Side-chain substitutions in an antibody Fv against a bacterial response regulator

The chemical problem at this site is to cover a largely nonpolar helical surface while satisfying the backbone groups, hydroxyls and charges around it. The target comes from a Terrabacteria response regulator, of the family that pairs a CheY-like receiver domain with a winged-helix DNA-binding domain. All structures, and all judgments of whether binding rises, falls or holds, are computed rather than measured.

Target sequence: MEFELLAVLAAGSGEAISRSTLLKKVWGYDGNGDTRLVNVHIQRLRAKVEDDPEKPQIIVTVRGIGYKFVTPSPLSGQTA

Starting Fv: VH: DVQLQESGPGLVKPSQSLSLTCTVTGYSITQYQLWNWIRQFPGNKLEWMGYIFVIGYTAYNPSLKSRISITRDTSKNQFFLQLNSVTTEDTATYYCAIQDGSEWYWGQGTLVTVSA VL: DIVLTQSPTIMSVSPGEKVTLTCSASSSVSSNFLYWYQQKPGSSPKVWIYSASKLASGVPARFSGSGSGTSYSLTISSMEAEDAASYFCLQIDVGQWTFGGGTKLELK

The two are predicted to dock like this:
Amino acid sequence: MEFELLAVLAAGSGEAISRSTLLKKVWGYDGNGDTRLVNVHIQRLRAKVEDDPEKPQIIVTVRGIGYKFVTPSPLSGQTA
Amino acid sequence: DVQLQESGPGLVKPSQSLSLTCTVTGYSITQYQLWNWIRQFPGNKLEWMGYIFVIGYTAYNPSLKSRISITRDTSKNQFFLQLNSVTTEDTATYYCAIQDGSEWYWGQGTLVTVSA
Amino acid sequence: DIVLTQSPTIMSVSPGEKVTLTCSASSSVSSNFLYWYQQKPGSSPKVWIYSASKLASGVPARFSGSGSGTSYSLTISSMEAEDAASYFCLQIDVGQWTFGGGTKLELK
């Protein structure tokens, strides 16, 4: 579940994805699902992938919209 | 510059396995990205085959699920496609591709012909 | 499975004319995950429009994208010779990416 959520965020072009869109894409809910489910899974995902889950660098909250995936620089791991 | 380059045999016999390598420069395949294989048939139809993701998580097109495997070698910065039990219907140009935000990087493509 | 239908398969357009290419989905898709690709002969596809309406880097301002739900469009306000190419729509779902069949746009 967490890796499915991360895959949807990674496919999102760096755009903020609303909680309702995430509910539909990951859990299949149509419009009236509990958006707190998304928040719980984002918290679990951050615990797995972030260096500091309290200061997320990869899975970023966009206030009033939802969550986005911050991709590393294309040159990362190449040039020191 | 991010570059992706497909390599492998251009001709494969029916019932054999098709094996391709994508060699990546300018980007580490250990990062949180979807590393895709996509093919284009004669007549230009495009088909997503699958991806490999962080920690080796994979997703495959259901039409290929029984025959496809995508793997990686992080020490060589490469990822691989294996398609088993090929038929002439698997003749296509095979691309590797990655999305990084709003940017997309595609390989040049490699034609694989399946013929007796 | 979602099917993306693009019609017509080939469209011929004179320079300076407005072009509208359509992509119809068999069921509702999220505009966040609707893409348009341009492909010229001998080249790999290039993302042209992402999130249904946002232009990829380097795409001329004469291009625009619109739509929601099951109906999406790519528009060129004034056709130029360099715009002759094949255009594909793509939707992304968990574990499944679906391309439309494409429209080949030709210059008269």

Heavy- and light-chain residues carry the prefixes H: and L:, and target residues have none. Numbering is sequential along each chain. The starting Fv is the initial lead.

1. H:Y57R alters a CDR-H2 residue resting on F3, and L:Y35W replaces a CDR-L1 tyrosine that hydrogen-bonds to S13 and the A11 backbone. The variant is predicted to bind better and becomes the current lead. H:R57 stays on F3, while L:W35 trades those bonds for packing on S13. New hydrogen bonds from H:Q99 to the G12 backbone and L:S51 to S13 may compensate.

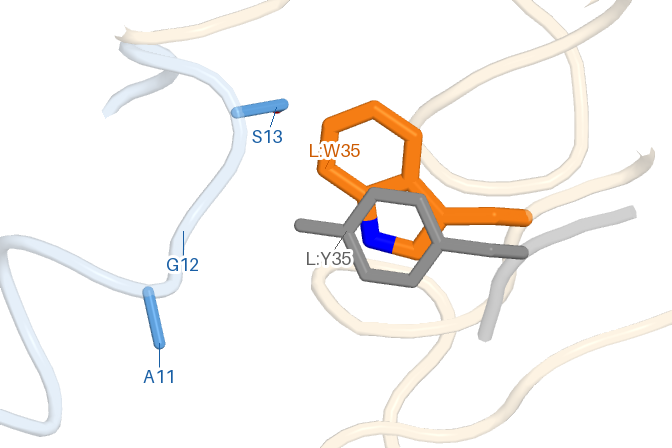
L:Y35W beside A11, G12 and S13, with the old side chain gray, the new one orange and target residues blue. These views use one predicted model apiece and draw its polar contacts as dashes; the text goes by what most predictions agree on, which may be fewer bonds.

2. H:Q31M, H:Q99H, H:D100N and L:W35L come together. H:Q31 has no stable contact, H:Q99 bonds to the A11 and G12 backbone, H:D100 bonds to T71, and L:W35 lies against S13. The prediction is much worse, with no reliable binding geometry. Histidine may be unable to reproduce glutamine's backbone bonds, though its effect is not isolated.

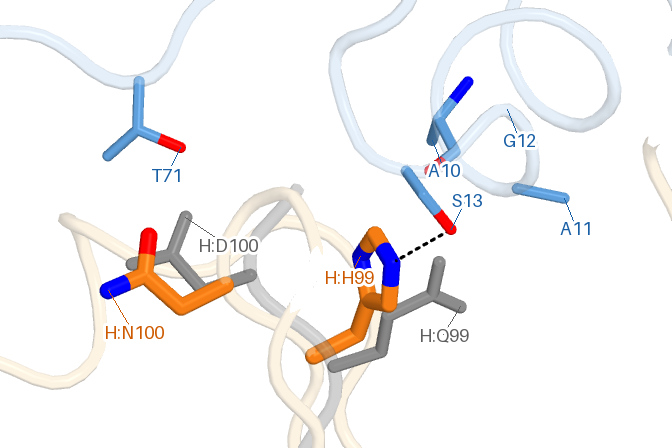
H:Q99H and H:D100N with A10, A11, G12, S13 and T71.

3. H:S102A changes a CDR-H3 residue sharing a main-chain hydrogen bond with S13, and L:F33Y adds a hydroxyl to the ring covering V8, A11, G12, I17 and K25. Predicted affinity sinks far below that of the current lead. The complex cannot be modelled with confidence, and the earlier contacts do not explain why such modest changes fare so poorly.

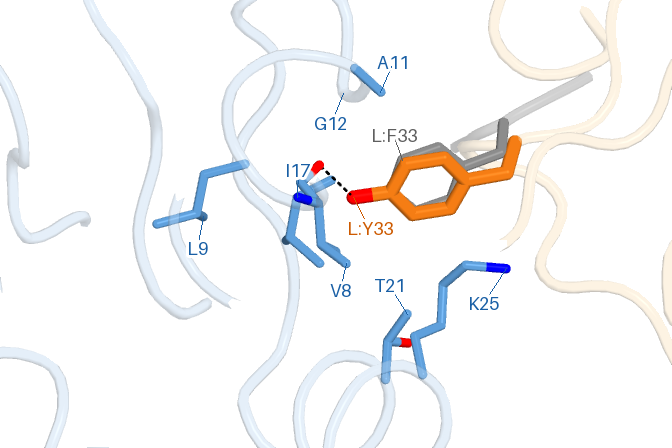
L:F33Y among V8, A11, G12, I17, T21 and K25.

4. H:Y32W enlarges the CDR-H1 ring on V49, I58, F69 and P72. It comes with H:S102A and L:I92V, at positions whose backbones bond to S13 and K25, respectively. Modelled binding improves, and all three substitutions enter the current lead. Both backbone bonds persist, H:A102 adds packing on S13, and H:W32 keeps the same partners, plausibly covering that nonpolar patch more fully.

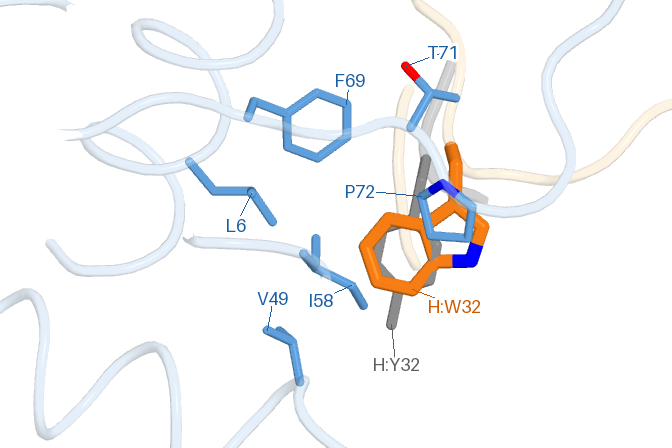
H:Y32W with L6, V49, I58, F69 and P72.

5. H:Y27R, H:F53D, H:R57P and H:D100S alter contacts with P74 and L75, the L6/A7/A10 helical face, F3, and T71, respectively. The computed outcome is far worse, and no dependable pose emerges. Aspartate would put a charge against nonpolar helix residues, and proline could distort CDR-H2.

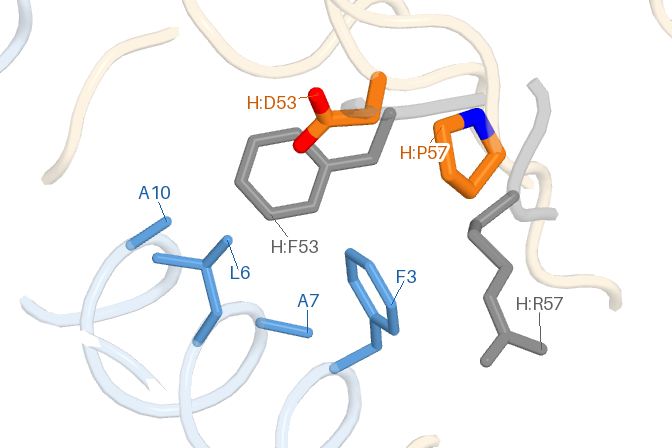
H:F53D and H:R57P laid onto the earlier design's pose, near F3, L6, A7 and A10.

6. H:F53M and H:R57G revisit the residues on L6/A7/A10 and F3. They are joined by H:Q33L, where glutamine grazes T71, and L:N32R, where asparagine skims A16, I17 and T21. Expected affinity falls steeply, and the Fv has no well-defined placement. Losing both a rigid ring and a long side chain may leave CDR-H2 too little hold on the helix.

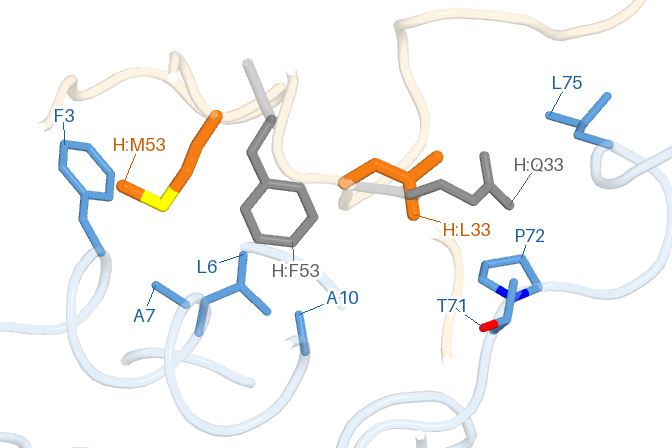
H:F53M and H:Q33L with F3, L6, A7, A10, T71 and P72.

7. H:L34W, H:I98Y, L:S30Y and L:S51K each add bulk. H:L34 sits on A11, H:I98 lacks a lasting contact, L:S30 brushes T21 and K25, and L:S51 bonds to S13. The variant is predicted to bind much more weakly, with no trustworthy pose. Crowding near A11 and loss of the serine hydroxyl are possible causes.

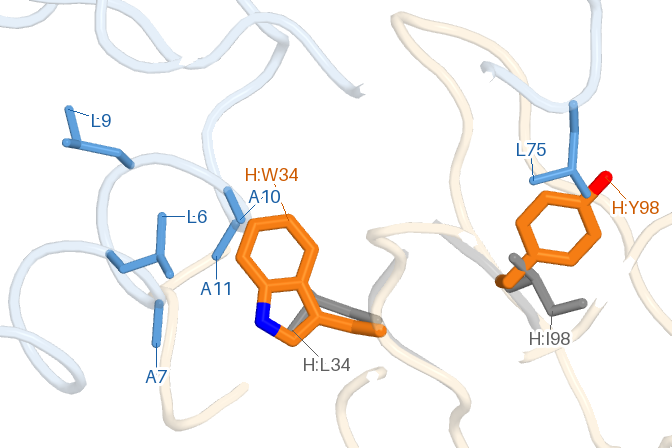
H:L34W and H:I98Y laid onto the earlier design's pose, near L6, A7, A10 and A11.

8. H:D100W, H:A102T and L:W35M replace the T71 hydrogen-bond partner and two residues packed on S13, while H:Y105V changes one with no persistent contact. The prediction is far worse. H:W100 spreads across T71 to P74, but H:T102 and L:M35 only graze S13, and L:S51 loses its bond there. The added surface apparently cannot offset a looser grip on S13 and the missing T71 bond.

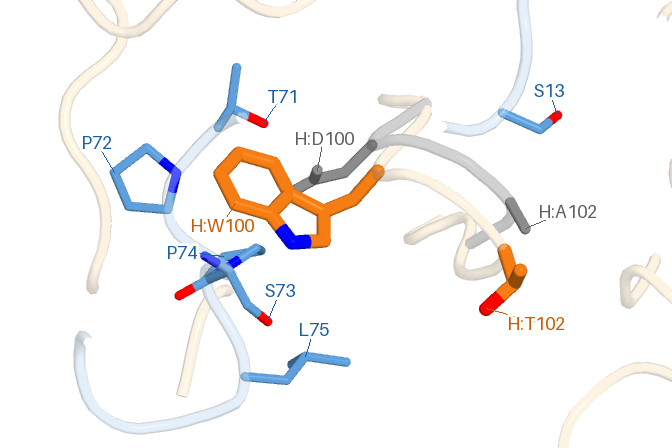
H:D100W and H:A102T with S13, T71, P72, S73 and P74.

9. H:T30A, H:W32F, H:Q33F and H:D100L affect, in order, a residue without stable contact, the ring on V49/I58/F69/P72, a marginal T71 contact and the T71 hydrogen bond. Modelled affinity drops well below that of the current lead. H:F32 meets only L6 and V49, H:F33 takes up F69, T71 and P72, and H:L100 touches T71 without bonding. Two smaller rings and a leucine seem a poor exchange for the indole and a polar anchor.

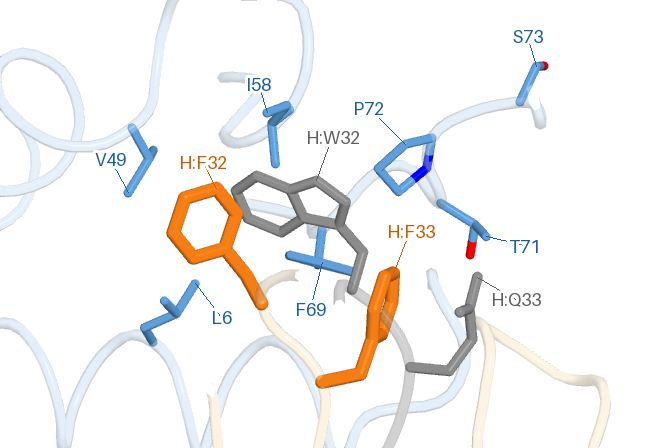
H:W32F and H:Q33F with L6, V49, I58, F69, T71 and P72.

10. H:L34M changes the leucine on A11, and L:V94A shortens the CDR-L3 valine on V8. Binding is predicted to weaken. H:M34 reaches A7, A10 and A11, whereas L:A94 leaves V8 and only brushes K25. Lost packing on V8, or methionine's greater flexibility, may outweigh the wider reach.

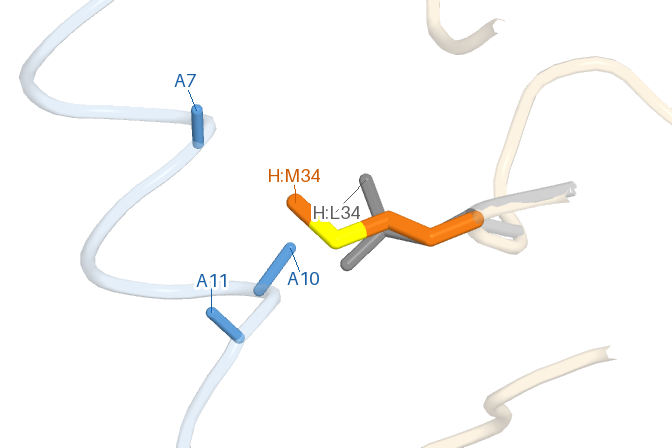
H:L34M against A7, A10 and A11.

11. H:D100T replaces the aspartate bonded to T71, and L:F33Y again modifies the ring between V8 and K25. In a word, the prediction is worse. L:Y33 keeps its packing and gains a hydrogen bond to the V8 backbone, but H:T100 exchanges T71 for contact with P74, and H:A102 no longer packs on S13. These heavy-chain losses are the likelier cause.

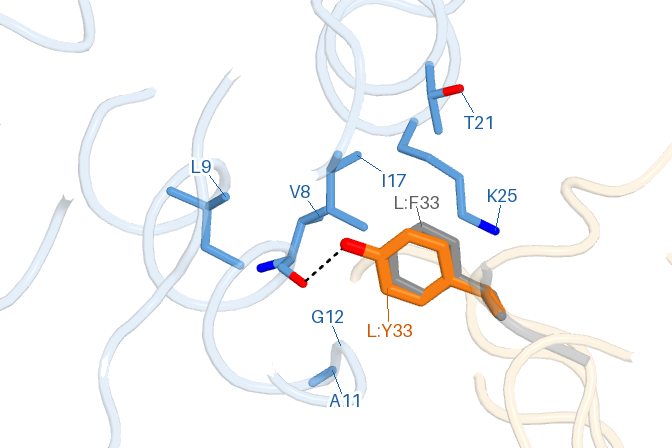
L:F33Y with V8, L9, A11, G12, I17, T21 and K25.

12. L:F33L removes that ring, alongside H:Y51M, H:I98L and L:S30G. H:Y51 lightly touches A7, H:I98 has no consistent partner, and L:S30 grazes T21 and K25. Computed affinity falls far short of the current lead's, and the pose is unresolved. Leucine may be too small to span the surface from V8 to K25.

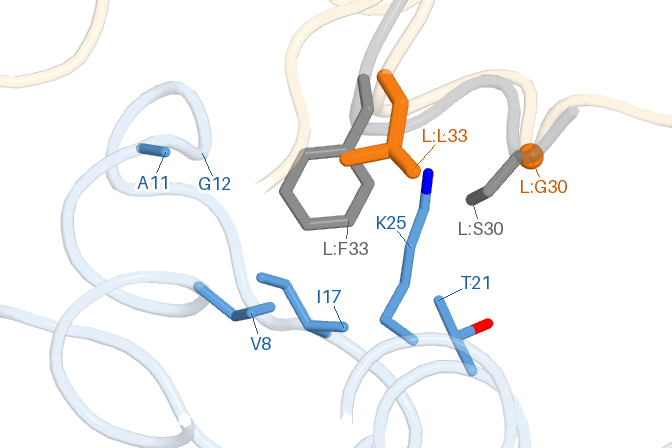
L:F33L and L:S30G laid onto the earlier design's pose, near V8, A11, G12, I17, T21 and K25.

13. H:Y27H, H:D100H, L:W35M and L:K54I alter packing on P74 and L75, the T71 bond, packing on S13 and a CDR-L2 salt bridge to E15, respectively. The variant is expected to bind far worse. H:H27 retains P74 and H:H100 bonds to the T71 and P72 backbone, but L:M35 disengages and L:I54 meets E15 without a compensating charge. The light chain's weaker hold on this loop plausibly dominates.

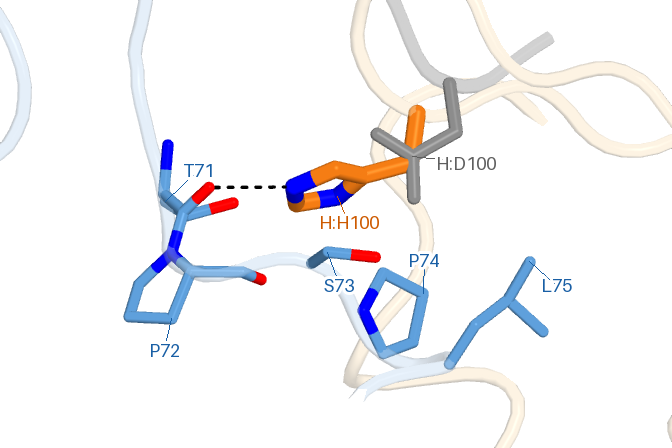
H:D100H beside T71, P72, S73 and P74.

14. H:Y27E replaces the ring on P74 and L75, while L:S28W and L:W97M change residues in faint contact with K24 and A11, respectively. The predicted result is much worse, without a credible pose. These peripheral contacts explain little, although L:W97 may help support the pairing of the two chains.

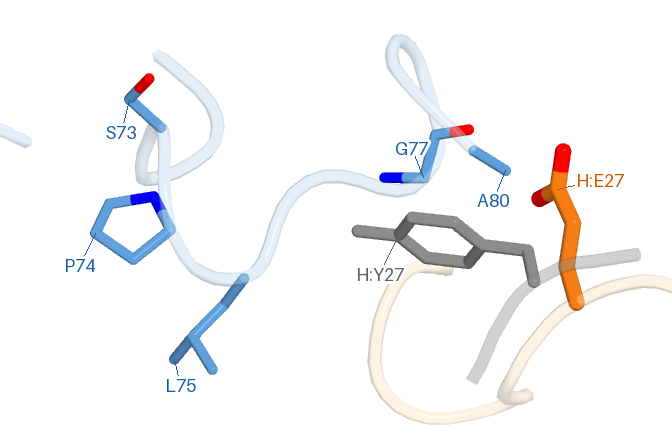
H:Y27E near S73, P74 and L75.

15. H:L34E, L:F33Y and L:D93N change the leucine on A11, the ring between V8 and K25, and the aspartate salt-bridged to K25. Modelled affinity declines sharply, and no binding mode is convincing. Glutamate would bury a charge against alanine, while asparagine cannot keep the ion pair.

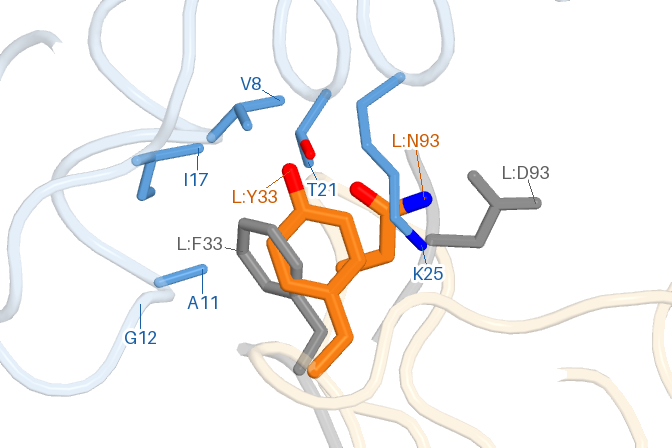
L:F33Y and L:D93N laid onto the earlier design's pose, near V8, A11, I17 and K25.

16. H:W32D, H:L34W, H:A102L and L:K54R alter the residues on V49/I58/F69/P72, A11, S13 and E15, respectively. Predicted binding is far weaker, and the complex is poorly defined. Aspartate is ill suited to the nonpolar patch, and the larger residues may crowd A11 and S13.

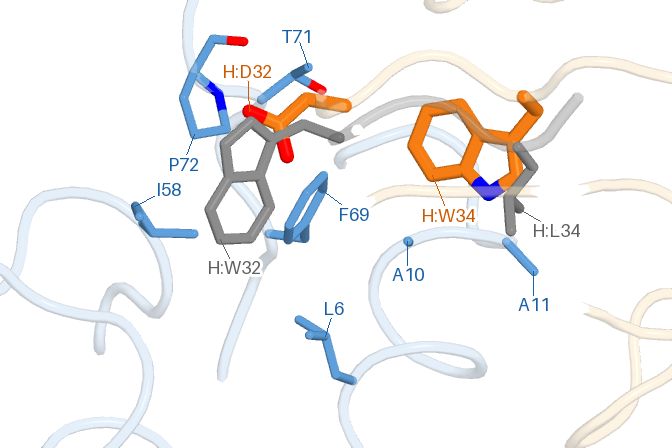
H:W32D and H:L34W laid onto the earlier design's pose, near A10, A11, I58, F69 and P72.

17. H:Y27N removes the ring on P74 and L75, L:F33Y hydroxylates the ring between V8 and K25, and H:I55F and L:Q96L change residues without stable contacts. The prediction is better, and this variant becomes the current lead. H:F55 packs on F3 and V49, while L:Y33 bonds to the V8 backbone and reaches T21. H:N27 only skims P74, and L:L96 stays clear of the target. The new aromatic packing and hydrogen bond plausibly drive the gain, though L:F33Y also occurs in three weaker variants and is never tested alone.

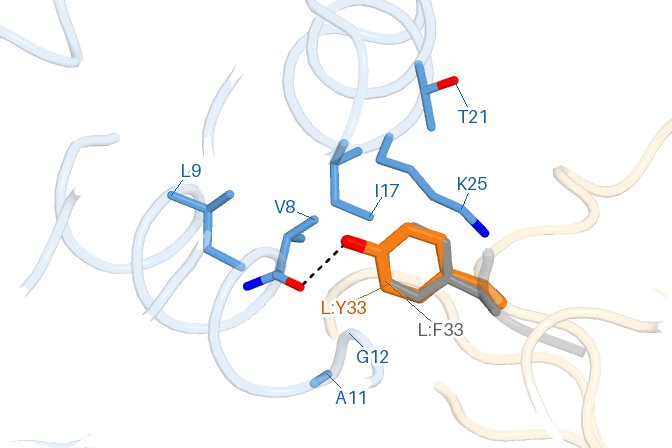
L:F33Y with V8, A11, G12, I17, T21 and K25.

Variant 17 is the best design overall, with a confidently modelled interface and far better predicted binding than the start. It carries H:Y27N, H:Y32W, H:I55F, H:Y57R, H:S102A, L:F33Y, L:Y35W, L:I92V and L:Q96L.

Final Fv: VH: DVQLQESGPGLVKPSQSLSLTCTVTGNSITQWQLWNWIRQFPGNKLEWMGYIFVFGRTAYNPSLKSRISITRDTSKNQFFLQLNSVTTEDTATYYCAIQDGAEWYWGQGTLVTVSA VL: DIVLTQSPTIMSVSPGEKVTLTCSASSSVSSNYLWWYQQKPGSSPKVWIYSASKLASGVPARFSGSGSGTSYSLTISSMEAEDAASYFCLQVDVGLWTFGGGTKLELK

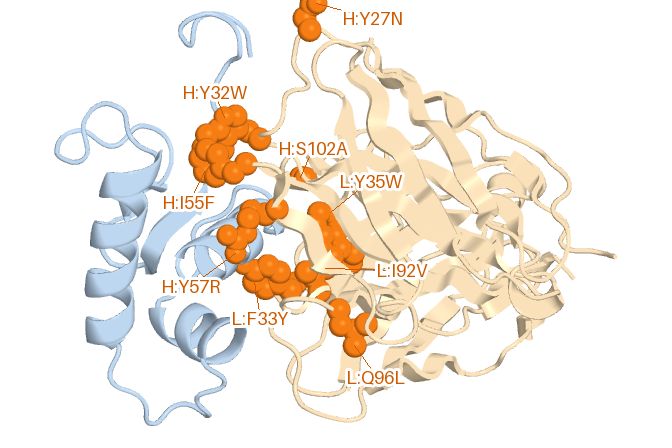
The final complex, with the target pale blue, the binder pale orange and side chains that differ from the start as orange spheres.

The predictions favor aromatic cover on the nonpolar surfaces: H:W32 on V49, I58, F69 and P72, H:F53 on L6, A7 and A10, H:F55 on F3 and V49, and L:Y33 between V8 and K25. Moderate aliphatic side chains suit H:L34 on A11 and L:V94 on V8. Around G12 and S13, the favored arrangement combines a small H:A102, a broad L:W35, and hydrogen bonds from H:Q99 and L:S51. Charged residues belong with polar partners, as in H:D100 with T71, L:K54 with E15 and L:D93 with K25.

Because every variant combines substitutions, each assignment remains an inference. On that basis, the predictions argue against placing acids on the nonpolar surfaces, shrinking the central rings, crowding A11 and S13, or giving up the T71 bond and the salt bridges for extra nonpolar contact.